Side-chain swaps in a nanobody directed at SirA

The site considered here, on the sporulation inhibitor of replication protein SirA from Virgibacillus, is a largely polar face of β-strands bordered by loops. A few nonpolar and aromatic side chains lie among amides, hydroxyls, lysines and arginines. A binder covering such a surface must fit its shape while replacing the hydrogen bonds that these groups otherwise make with water. A ranked series of nanobody (VHH) variants illustrates the problem. All structures and effects on binding are computed rather than measured.

Target sequence, which may represent one domain: MDAYSIYWIKEEVAAHYFHKSNLLYHFFKDYRNDLSNDILKKQFNYITRSFPESRLISHIKNYYNNAFMLQFNGSQLIIHQKKTYISLHMDEKQLKFRCNSLQDAEEILFPMLRSFHSNLFITGRNVNNFGWISPIITSNHGNQSEQVLYSFL

Starting nanobody: QLQLVESGGGLVQAGGSMRLSCAASGTFKIIIMGWHRQAPGKQRELVARIIGDNTYYDDSVKGRFTISRDNTKNTVYLQMNSLKVEDTAVYYCAAFARRSDSDRDDYRDYWGQGTQVTVSS

Computed backbone of the complex, before any changes:
């Protein structure tokens, strides 16, 4: 399974770095690799918001009503539909998820997260994928848009 | 480390029945248990899965196969009825689990070694 972290980025930081996602990715990579670095800790706290666990759990329960099955095991959540599942771990300053493919995450997890907040940034932990949860959507004037461009992979 | 040991495979005639068992050893928190199969020259495919009280079955086995779990023994079963030649495969037990004594939430997939099921016409 591939492993990912999701960070909730403060509005002003997200607005500034939306088109500089590789810089955010490298920052989070450095942060994870040097947890004793006080400068990186201060920067991390400056750019990120805390996930309000109870509000997030309420959002999840309201979003997946009747269409999906939810299994809570402490801080671990399994979201499943048919043959597919996503495991999600909820921490204060990040969400961690595991999936067999990003297609599964796009089908099961990402639509819910987009309805929670748009300034969520996804980083691979064991893969070099990253991007914003809200993909860049190209609108055509009167025409069907091309394939949606995602800012990760 | 979690060990999954399958048993109950073998040779059976078409229309027959067979029960597979998978015992998990060690002190683990197991969220998901299930069965996959791989026929010769084919990709491994999900057969059945149980998460809590929820079960899933592949369409090719619905109504014929039943997955069940005994949480007191950390054991999952696959009851296979009305067996067909196309059910011939190596059947693998799978679990999504972590160590119970770990302070890290490090869930991963574990696989058994597989058991052969051969259905003869």
């Amino acid at each position: 399974m591939d492993a990912y972290s999701i960070y909730w980025i403060k509005e002003e930081v997200a607005a500034h770095y939306f088109h500089k996602s590789n810089l955010l990715y490298h920052f989070f990579k450095d942060y994870r690799n040097d947890l004793s670095n006080d400068i990186l800790k201060k920067q991390f706290n400056y750019i990120t918001r805390s996930f309000p666990e109870s509000r997030l759990i309420s959002h999840i329960k309201n979003y997946y009503n009747n269409a999906f099955m939810l299994q809570f095991n402490g801080s671990q959540l399994i979201i499943h539909q048919k043959k597919t599942y996503i495991s999600l771990h909820m921490d204060e300053k990040q969400l961690k998820f595991r999936c067999n493919s990003l297609q599964d995450a796009e089908e099961i997890l990402f639509p819910m997260l987009r309805s929670f907040h748009s300034n969520l940034f996804i980083t691979g932990r064991n893969v070099n994928n990253f991007g914003w949860i809200s993909p860049i959507i190209t609108s055509n004037h009167g025409n069907q848009s091309e394939q949606v461009l995602y800012s990760f992979l | 480390q979690l060990q999954l040991v399958e048993s109950g495979g073998g040779l059976v005639q078409a229309g027959g029945s067979m029960r597979l068992s998978c015992a998990a050893s060690g002190t683990f928190k197991i969220i998901i248990m299930g069965w996959h199969r791989q026929a010769p020259g084919k990709q491994r495919e999900l057969v059945a899965r149980i998460i809590g009280d929820n079960t899933y079955y592949d369409d090719s086995v619905k109504g014929r196969f039943t997955i069940s779990r005994d949480n007191t023994k950390n054991t999952v079963y696959l009851q296979m009825n009305s067996l067909k030649v196309e059910d011939t495969a190596v059947y693998y037990c799978a679990a999504f689990a972590r160590r119970s004594d770990s302070d890290r939430d490090d869930y991963r997939d574990y696989w058994g070694q597989g058991t052969q099921v051969t259905v003869s016409s």

Numbering is sequential along each chain and follows no antibody scheme. Residues belong to the nanobody unless assigned to SirA or the target. In the starting model, CDR1 lies over target Ile78, CDR2 extends toward target Lys82 and Lys83, and CDR3 reaches target His89 and Arg98. Each trial is built on and compared with the reference, meaning the best design so far, which is initially the starting nanobody.

Trial 1 introduces Asp105Ser/Tyr107Gln in CDR3 and is predicted to weaken binding. In the reference, Asp105 rests against target His89 and hydrogen-bonds to it, while Tyr107 lies on target Gln76 and makes a backbone hydrogen bond to target Arg98. The variant cannot be placed reliably, so its contacts are unknown. Loss of the charge, the ring or both may be responsible, and neither swap is kept.

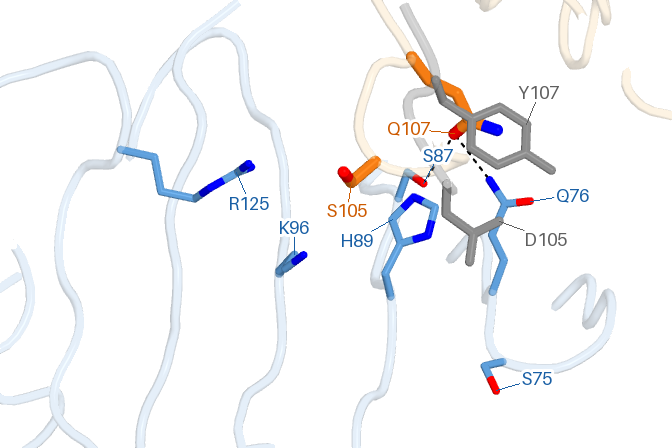
Asp105Ser/Tyr107Gln near target Gln76, His89 and Lys96, with old side chains in gray, new ones in orange and target residues in blue. Throughout, dashed lines are the polar contacts of just the one model drawn; some don't hold up in repeat predictions, and the text doesn't count them.

In trial 2, with Arg49Asp/Tyr56Glu in CDR2, predicted binding is weaker. Arg49 normally hydrogen-bonds to the backbone of target Lys82 and Lys83 and leans on target Lys83 and Tyr85, while Tyr56 lies against both lysines. Acids might seem suited to a lysine-bearing loop, yet no dependable pose emerges. A likely reason is that carboxylates can neither donate hydrogen bonds to backbone carbonyls nor supply a broad packing surface.

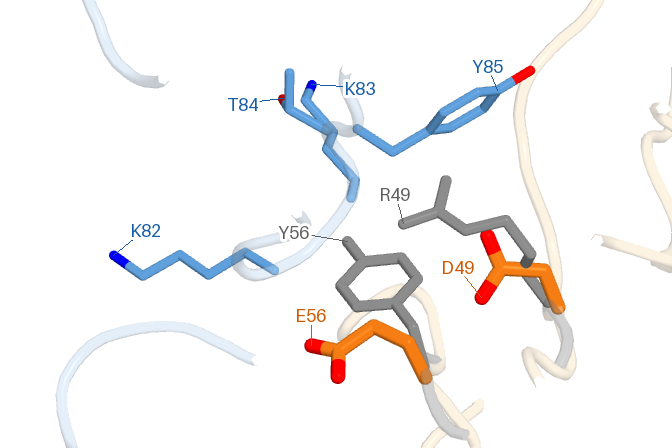
Arg49Asp/Tyr56Glu laid onto the reference pose beside target Lys82, Lys83 and Tyr85.

Trial 3 places neutral amides at the same positions, Arg49Gln/Tyr56Gln, and the variant is predicted to bind worse. Its position on SirA is uncertain. Glutamine can donate hydrogen bonds but lacks the reach of arginine and the flat face of tyrosine, which suggests that negative charge was not the only difficulty with the acidic pair.

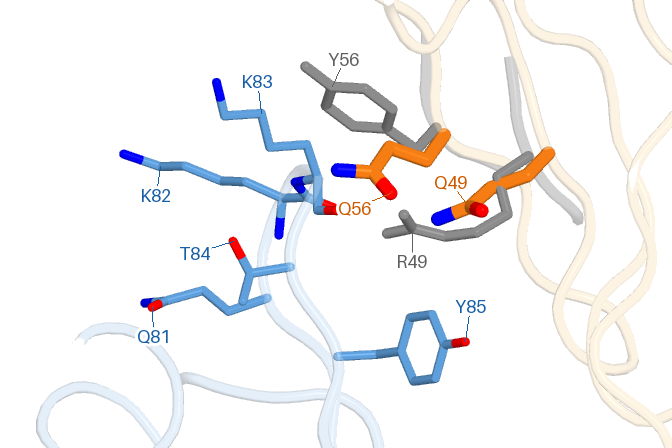
Arg49Gln/Tyr56Gln superimposed on the reference pose, with target Gln81 through Tyr85.

Arg49Asp/Ile51Gln, in trial 4, is predicted to weaken binding. Ile51 of CDR2 sits against target Gln71, Ile78 and His80 in the reference. The new contacts are unresolved, but an amide would probably cost more to bury there than a hydrocarbon does. Its effect cannot be separated from the removal of Arg49.

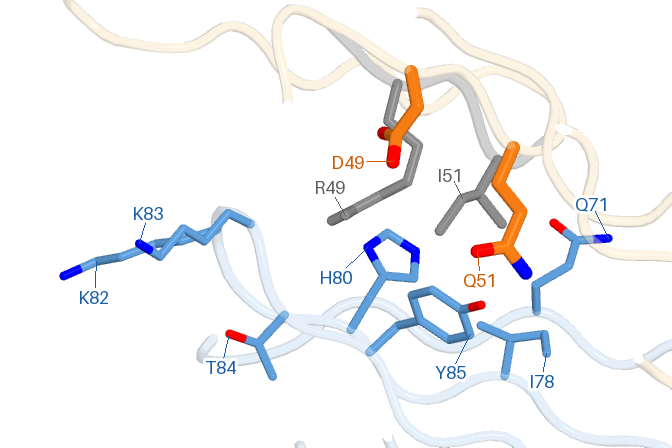
Arg49Asp/Ile51Gln overlaid on the reference pose near target Ile78, His80, Lys83 and Tyr85.

Trial 5 makes the CDR3 swaps Asp106Tyr/Tyr107Arg, and predicted binding is weaker. Asp106 forms a salt bridge with target Arg98 in the reference. The swaps remove that acid and replace the neighboring ring with a positive charge. Attraction may thus give way to repulsion, although the modelled arrangement is too uncertain to show it.

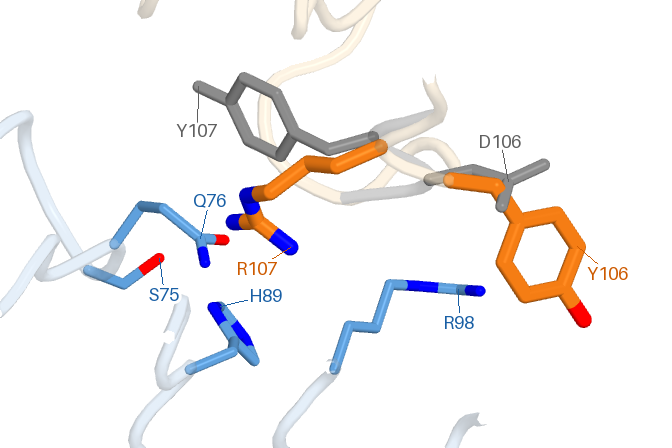
Asp106Tyr/Tyr107Arg laid onto the reference pose, with target Gln76, His89 and Arg98.

The Ile31Gln/Ile51Asn variant of trial 6 is predicted to bind worse. Ile31 of CDR1 touches target Gln76 and Ile78, sharing the latter with Ile51. No reliable complex is obtained with the two amides, plausibly because they dismantle a small hydrophobic cluster of three isoleucines.

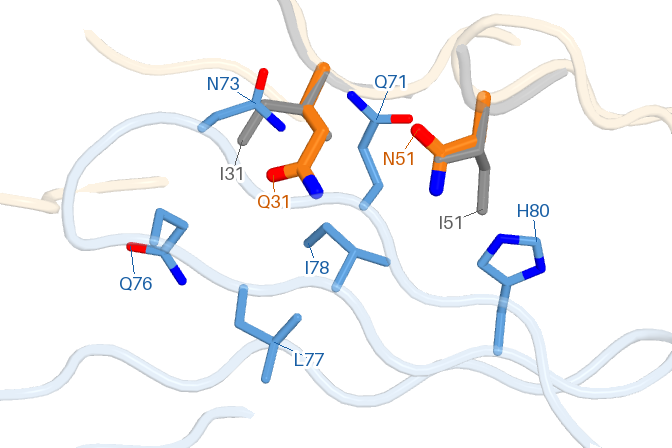
Ile31Gln/Ile51Asn superimposed on the reference pose near target Gln71, Gln76, Ile78 and His80.

For Arg49His/Ile51His, trial 7, predicted binding is weaker. Neither histidine can be assigned firm contacts. At position 49 the shorter, mostly neutral side chain may fall short of the target backbone, and at position 51 a polar ring may fit poorly against target Ile78.

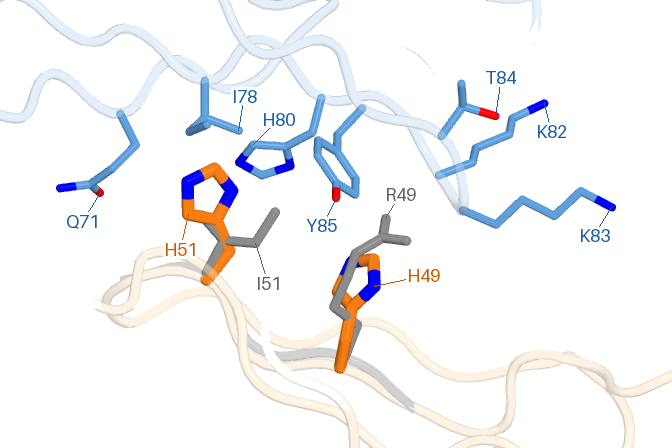
Arg49His/Ile51His overlaid on the reference pose, with target Ile78, His80, Lys82 and Lys83.

Trial 8 uses the nonpolar swaps Ile31Val/Ile51Met and is predicted to weaken binding. The packing of both isoleucines on target Ile78 gives way to an ill-defined pose. Valine is smaller than isoleucine, and methionine is unbranched and more flexible, so shape appears to matter at one or both positions. The starting nanobody is still the reference.

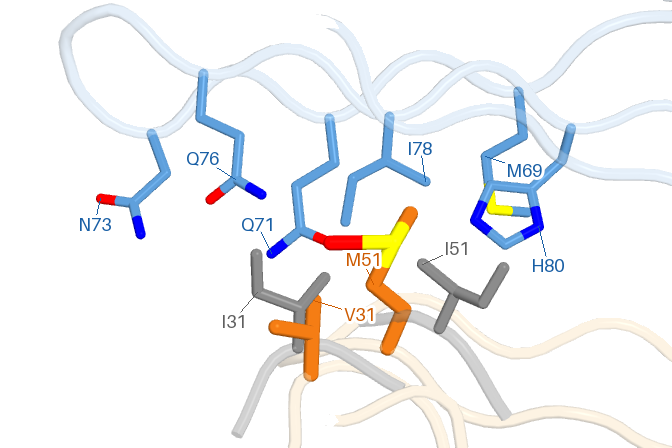
Ile31Val/Ile51Met with target Gln71, Asn73, Ile78 and His80.

In trial 9, Asp101Gly/Ser102Gly in CDR3 is predicted to strengthen binding. Neither position makes steady contact with SirA before or after. Elsewhere, Phe96 gains packing against target Tyr85 and Asp105 against target Lys96, although Arg108 also comes near the like charge of target Arg98. Glycine permits backbone angles that other residues disfavor, so the loop may settle more easily onto the strands. This variant becomes the reference.

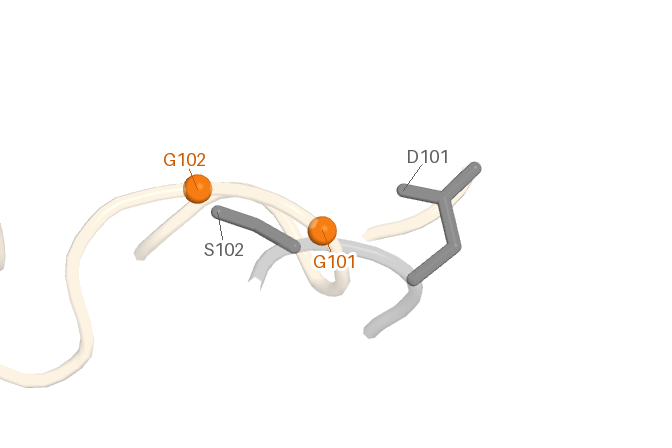
Asp101Gly/Ser102Gly, with no target residue near enough to be drawn.

Trial 10 introduces Lys29Ser/Ile32Trp in CDR1, and predicted binding is far weaker. In the current reference, Lys29 hydrogen-bonds to target Asn73 and Ile32 nestles against target Ile78 and Tyr85. The variant has no trustworthy placement. The large indole may not fit the space, and loss of the lysine hydrogen bond could also contribute.

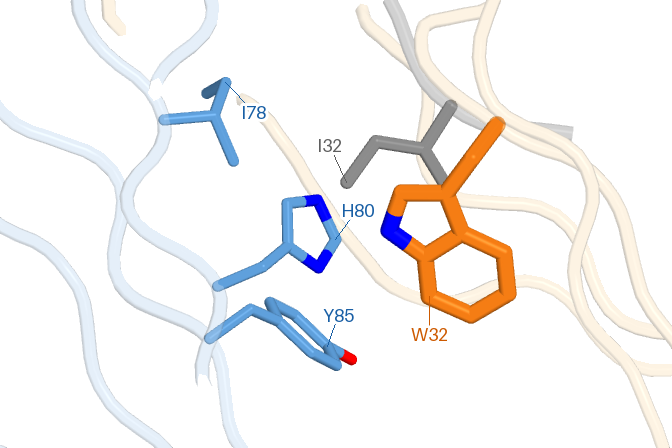
Ile32Trp beside target Ile78, His80 and Tyr85.

With Gly52Asn/Asp106Glu, in trial 11, the nanobody is predicted to bind much worse. Gly52 of CDR2 only grazes target Gln71 in the reference, while Asp106 pairs with target Arg98. Asparagine could crowd the interface or alter the CDR2 backbone, and glutamate, despite keeping the charge, could be too long for the salt bridge. Without a dependable pose, both explanations remain open.

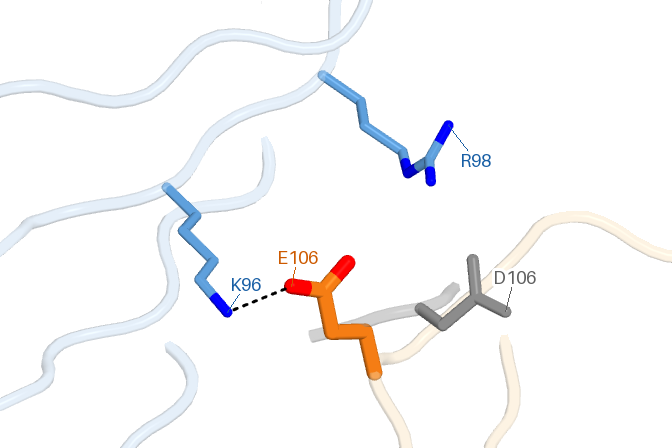
Asp106Glu with target Lys96 and Arg98.

Ile31Phe/Gly52Val, in trial 12, is predicted to weaken binding greatly. Ile31 lies against target Asn73 and Ile78 in this reference, and the contacts of the replacements are undetermined. Both swaps add nonpolar bulk where the nanobody already meets the strands, making crowding a reasonable inference. The reference is unchanged.

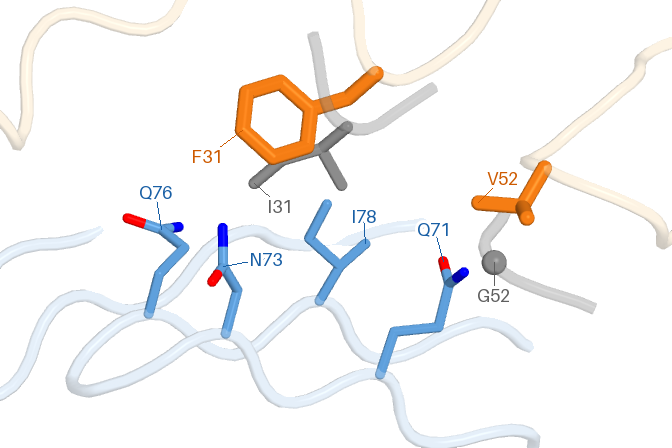
Ile31Phe/Gly52Val near target Gln71, Asn73, Gln76 and Ile78.

Trial 13 makes the CDR1 swaps Ile30Pro/Ile32Val, and predicted binding is stronger. Position 30 has no lasting contact with SirA in either form, and Val32 touches target Ile78 and Tyr85 just as isoleucine does. The contacts therefore do not explain the gain. Proline may restrain the loop, or valine may fit more comfortably. Both swaps are carried forward.

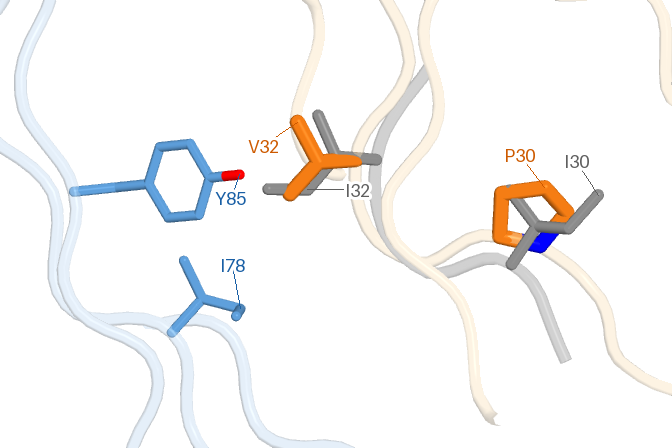
Ile30Pro/Ile32Val with target Ile78 and Tyr85.

In trial 14, the Arg49Ser/Tyr56Asn variant is predicted to bind far worse. The reference still holds target Lys82 and Lys83 through the hydrogen bonds of Arg49 and the packing of Tyr56, whereas the variant finds no well-defined position. Short polar side chains probably cannot span the same distance, in keeping with the earlier substitutions of this pair. The swaps are dropped.

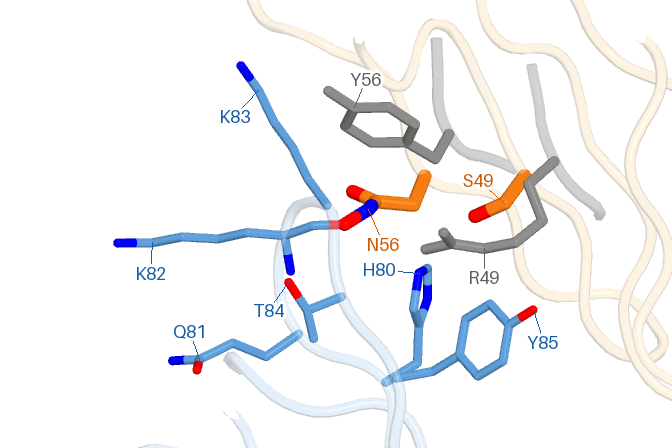
Arg49Ser/Tyr56Asn alongside target His80 through Tyr85.

Trial 15 combines swaps in CDR1 and CDR3, Lys29Ile/Arg104Gln, and is predicted to strengthen binding. Lys29 no longer has a steady target contact in this reference, and Ile29 makes none. Arg104 only brushes target Ser75, Gln76 and His89, whereas Gln104 hydrogen-bonds to target Ser75. In addition, Ile51 gains contact with target Tyr85, Asp109 hydrogen-bonds to the backbone of target Met1, and Asp105 is no longer near the like charge of target Asp91. A neutral amide may suit this basic surface better than arginine, but neither swap is tested alone. Both enter the reference.

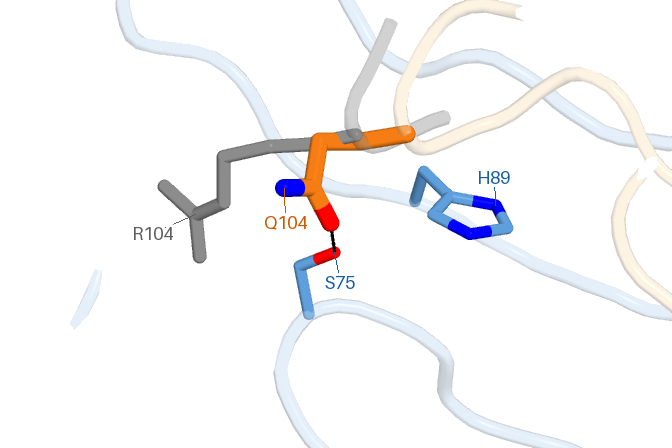
Arg104Gln beside target Ser75 and His89.

With Asp105Gly/Tyr107Leu, in trial 16, predicted binding is much weaker. Asp105 now forms salt bridges with target Lys96 and Arg125, and Tyr107 both lies against target Gln76 and hydrogen-bonds to it. Each also makes a backbone hydrogen bond to target Arg98. The variant's geometry is uncertain, but glycine cannot form the salt bridges and leucine has neither ring nor hydroxyl. The original side chains may also help hold the backbone in place.

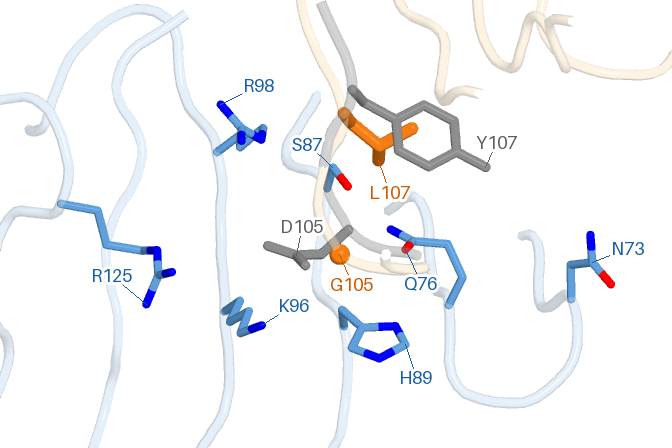
Asp105Gly/Tyr107Leu with target Gln76, Lys96, Arg98 and Arg125.

Trial 17, Ile51Val/Tyr107Leu, is predicted to weaken binding sharply. In the reference, Ile51 contacts target Gln71, Ile78, His80 and Tyr85. Valine may leave a gap there, while leucine may lose the hold of Tyr107 on target Gln76, though no reliable pose confirms either idea. Tyr107Leu is shared with trial 16, which makes it a suspect without isolating it. The reference stands.

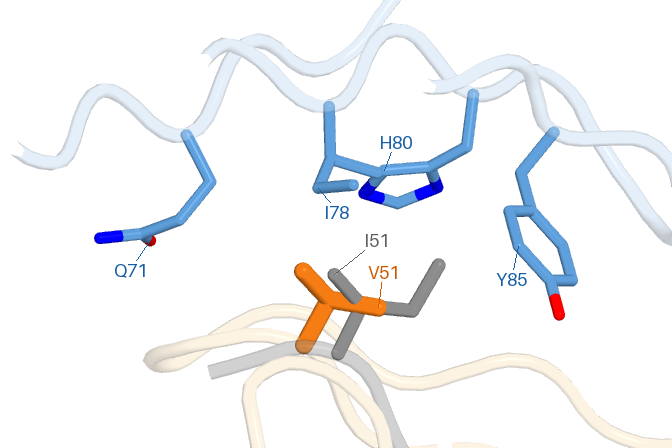
Ile51Val among target Gln71, Ile78, His80 and Tyr85.

The best design overall is that of trial 15, carrying Lys29Ile/Ile30Pro/Ile32Val/Asp101Gly/Ser102Gly/Arg104Gln. It is predicted to bind far better than the starting nanobody, and its interface is modelled with moderate confidence.

Final nanobody: QLQLVESGGGLVQAGGSMRLSCAASGTFIPIVMGWHRQAPGKQRELVARIIGDNTYYDDSVKGRFTISRDNTKNTVYLQMNSLKVEDTAVYYCAAFARRSGGDQDDYRDYWGQGTQVTVSS

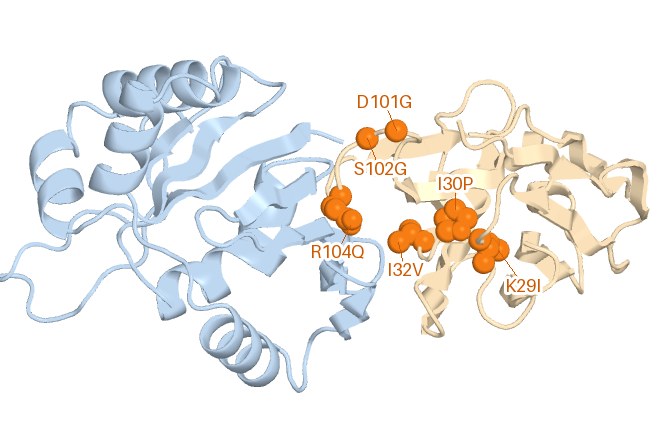
The final complex, with SirA in pale blue, the nanobody in pale orange and side chains that differ from the start as orange spheres.

The predictions favor a binder that covers the patch around target Ile78 and Tyr85 with compact, branched nonpolar side chains: isoleucine at positions 31 and 51 and valine at 32, accompanied by Phe96 and with glycine retained at 52. At the target's lysine loop they favor a long hydrogen-bond donor, Arg49, to reach the backbone, and an aromatic ring, Tyr56, to lie against the lysines. In CDR3 they favor aspartates at 105 and 106 facing target Lys96, Arg125 and Arg98, tyrosine at 107 against target Gln76, and a neutral amide at 104 beside target Ser75. Glycines at 101 and 102, Pro30 and Ile29 accompany stronger predicted binding without steady target contacts, perhaps through loop shape or charge.

Because all swaps come in pairs, each single-position preference is an inference. With that limit, the predictions argue against polar, bulky or reshaped replacements for Ile31 and Ile51, added bulk at 32 or 52, shorter or acidic substitutes for Arg49 and Tyr56, and disturbance of the Asp105 to Tyr107 segment.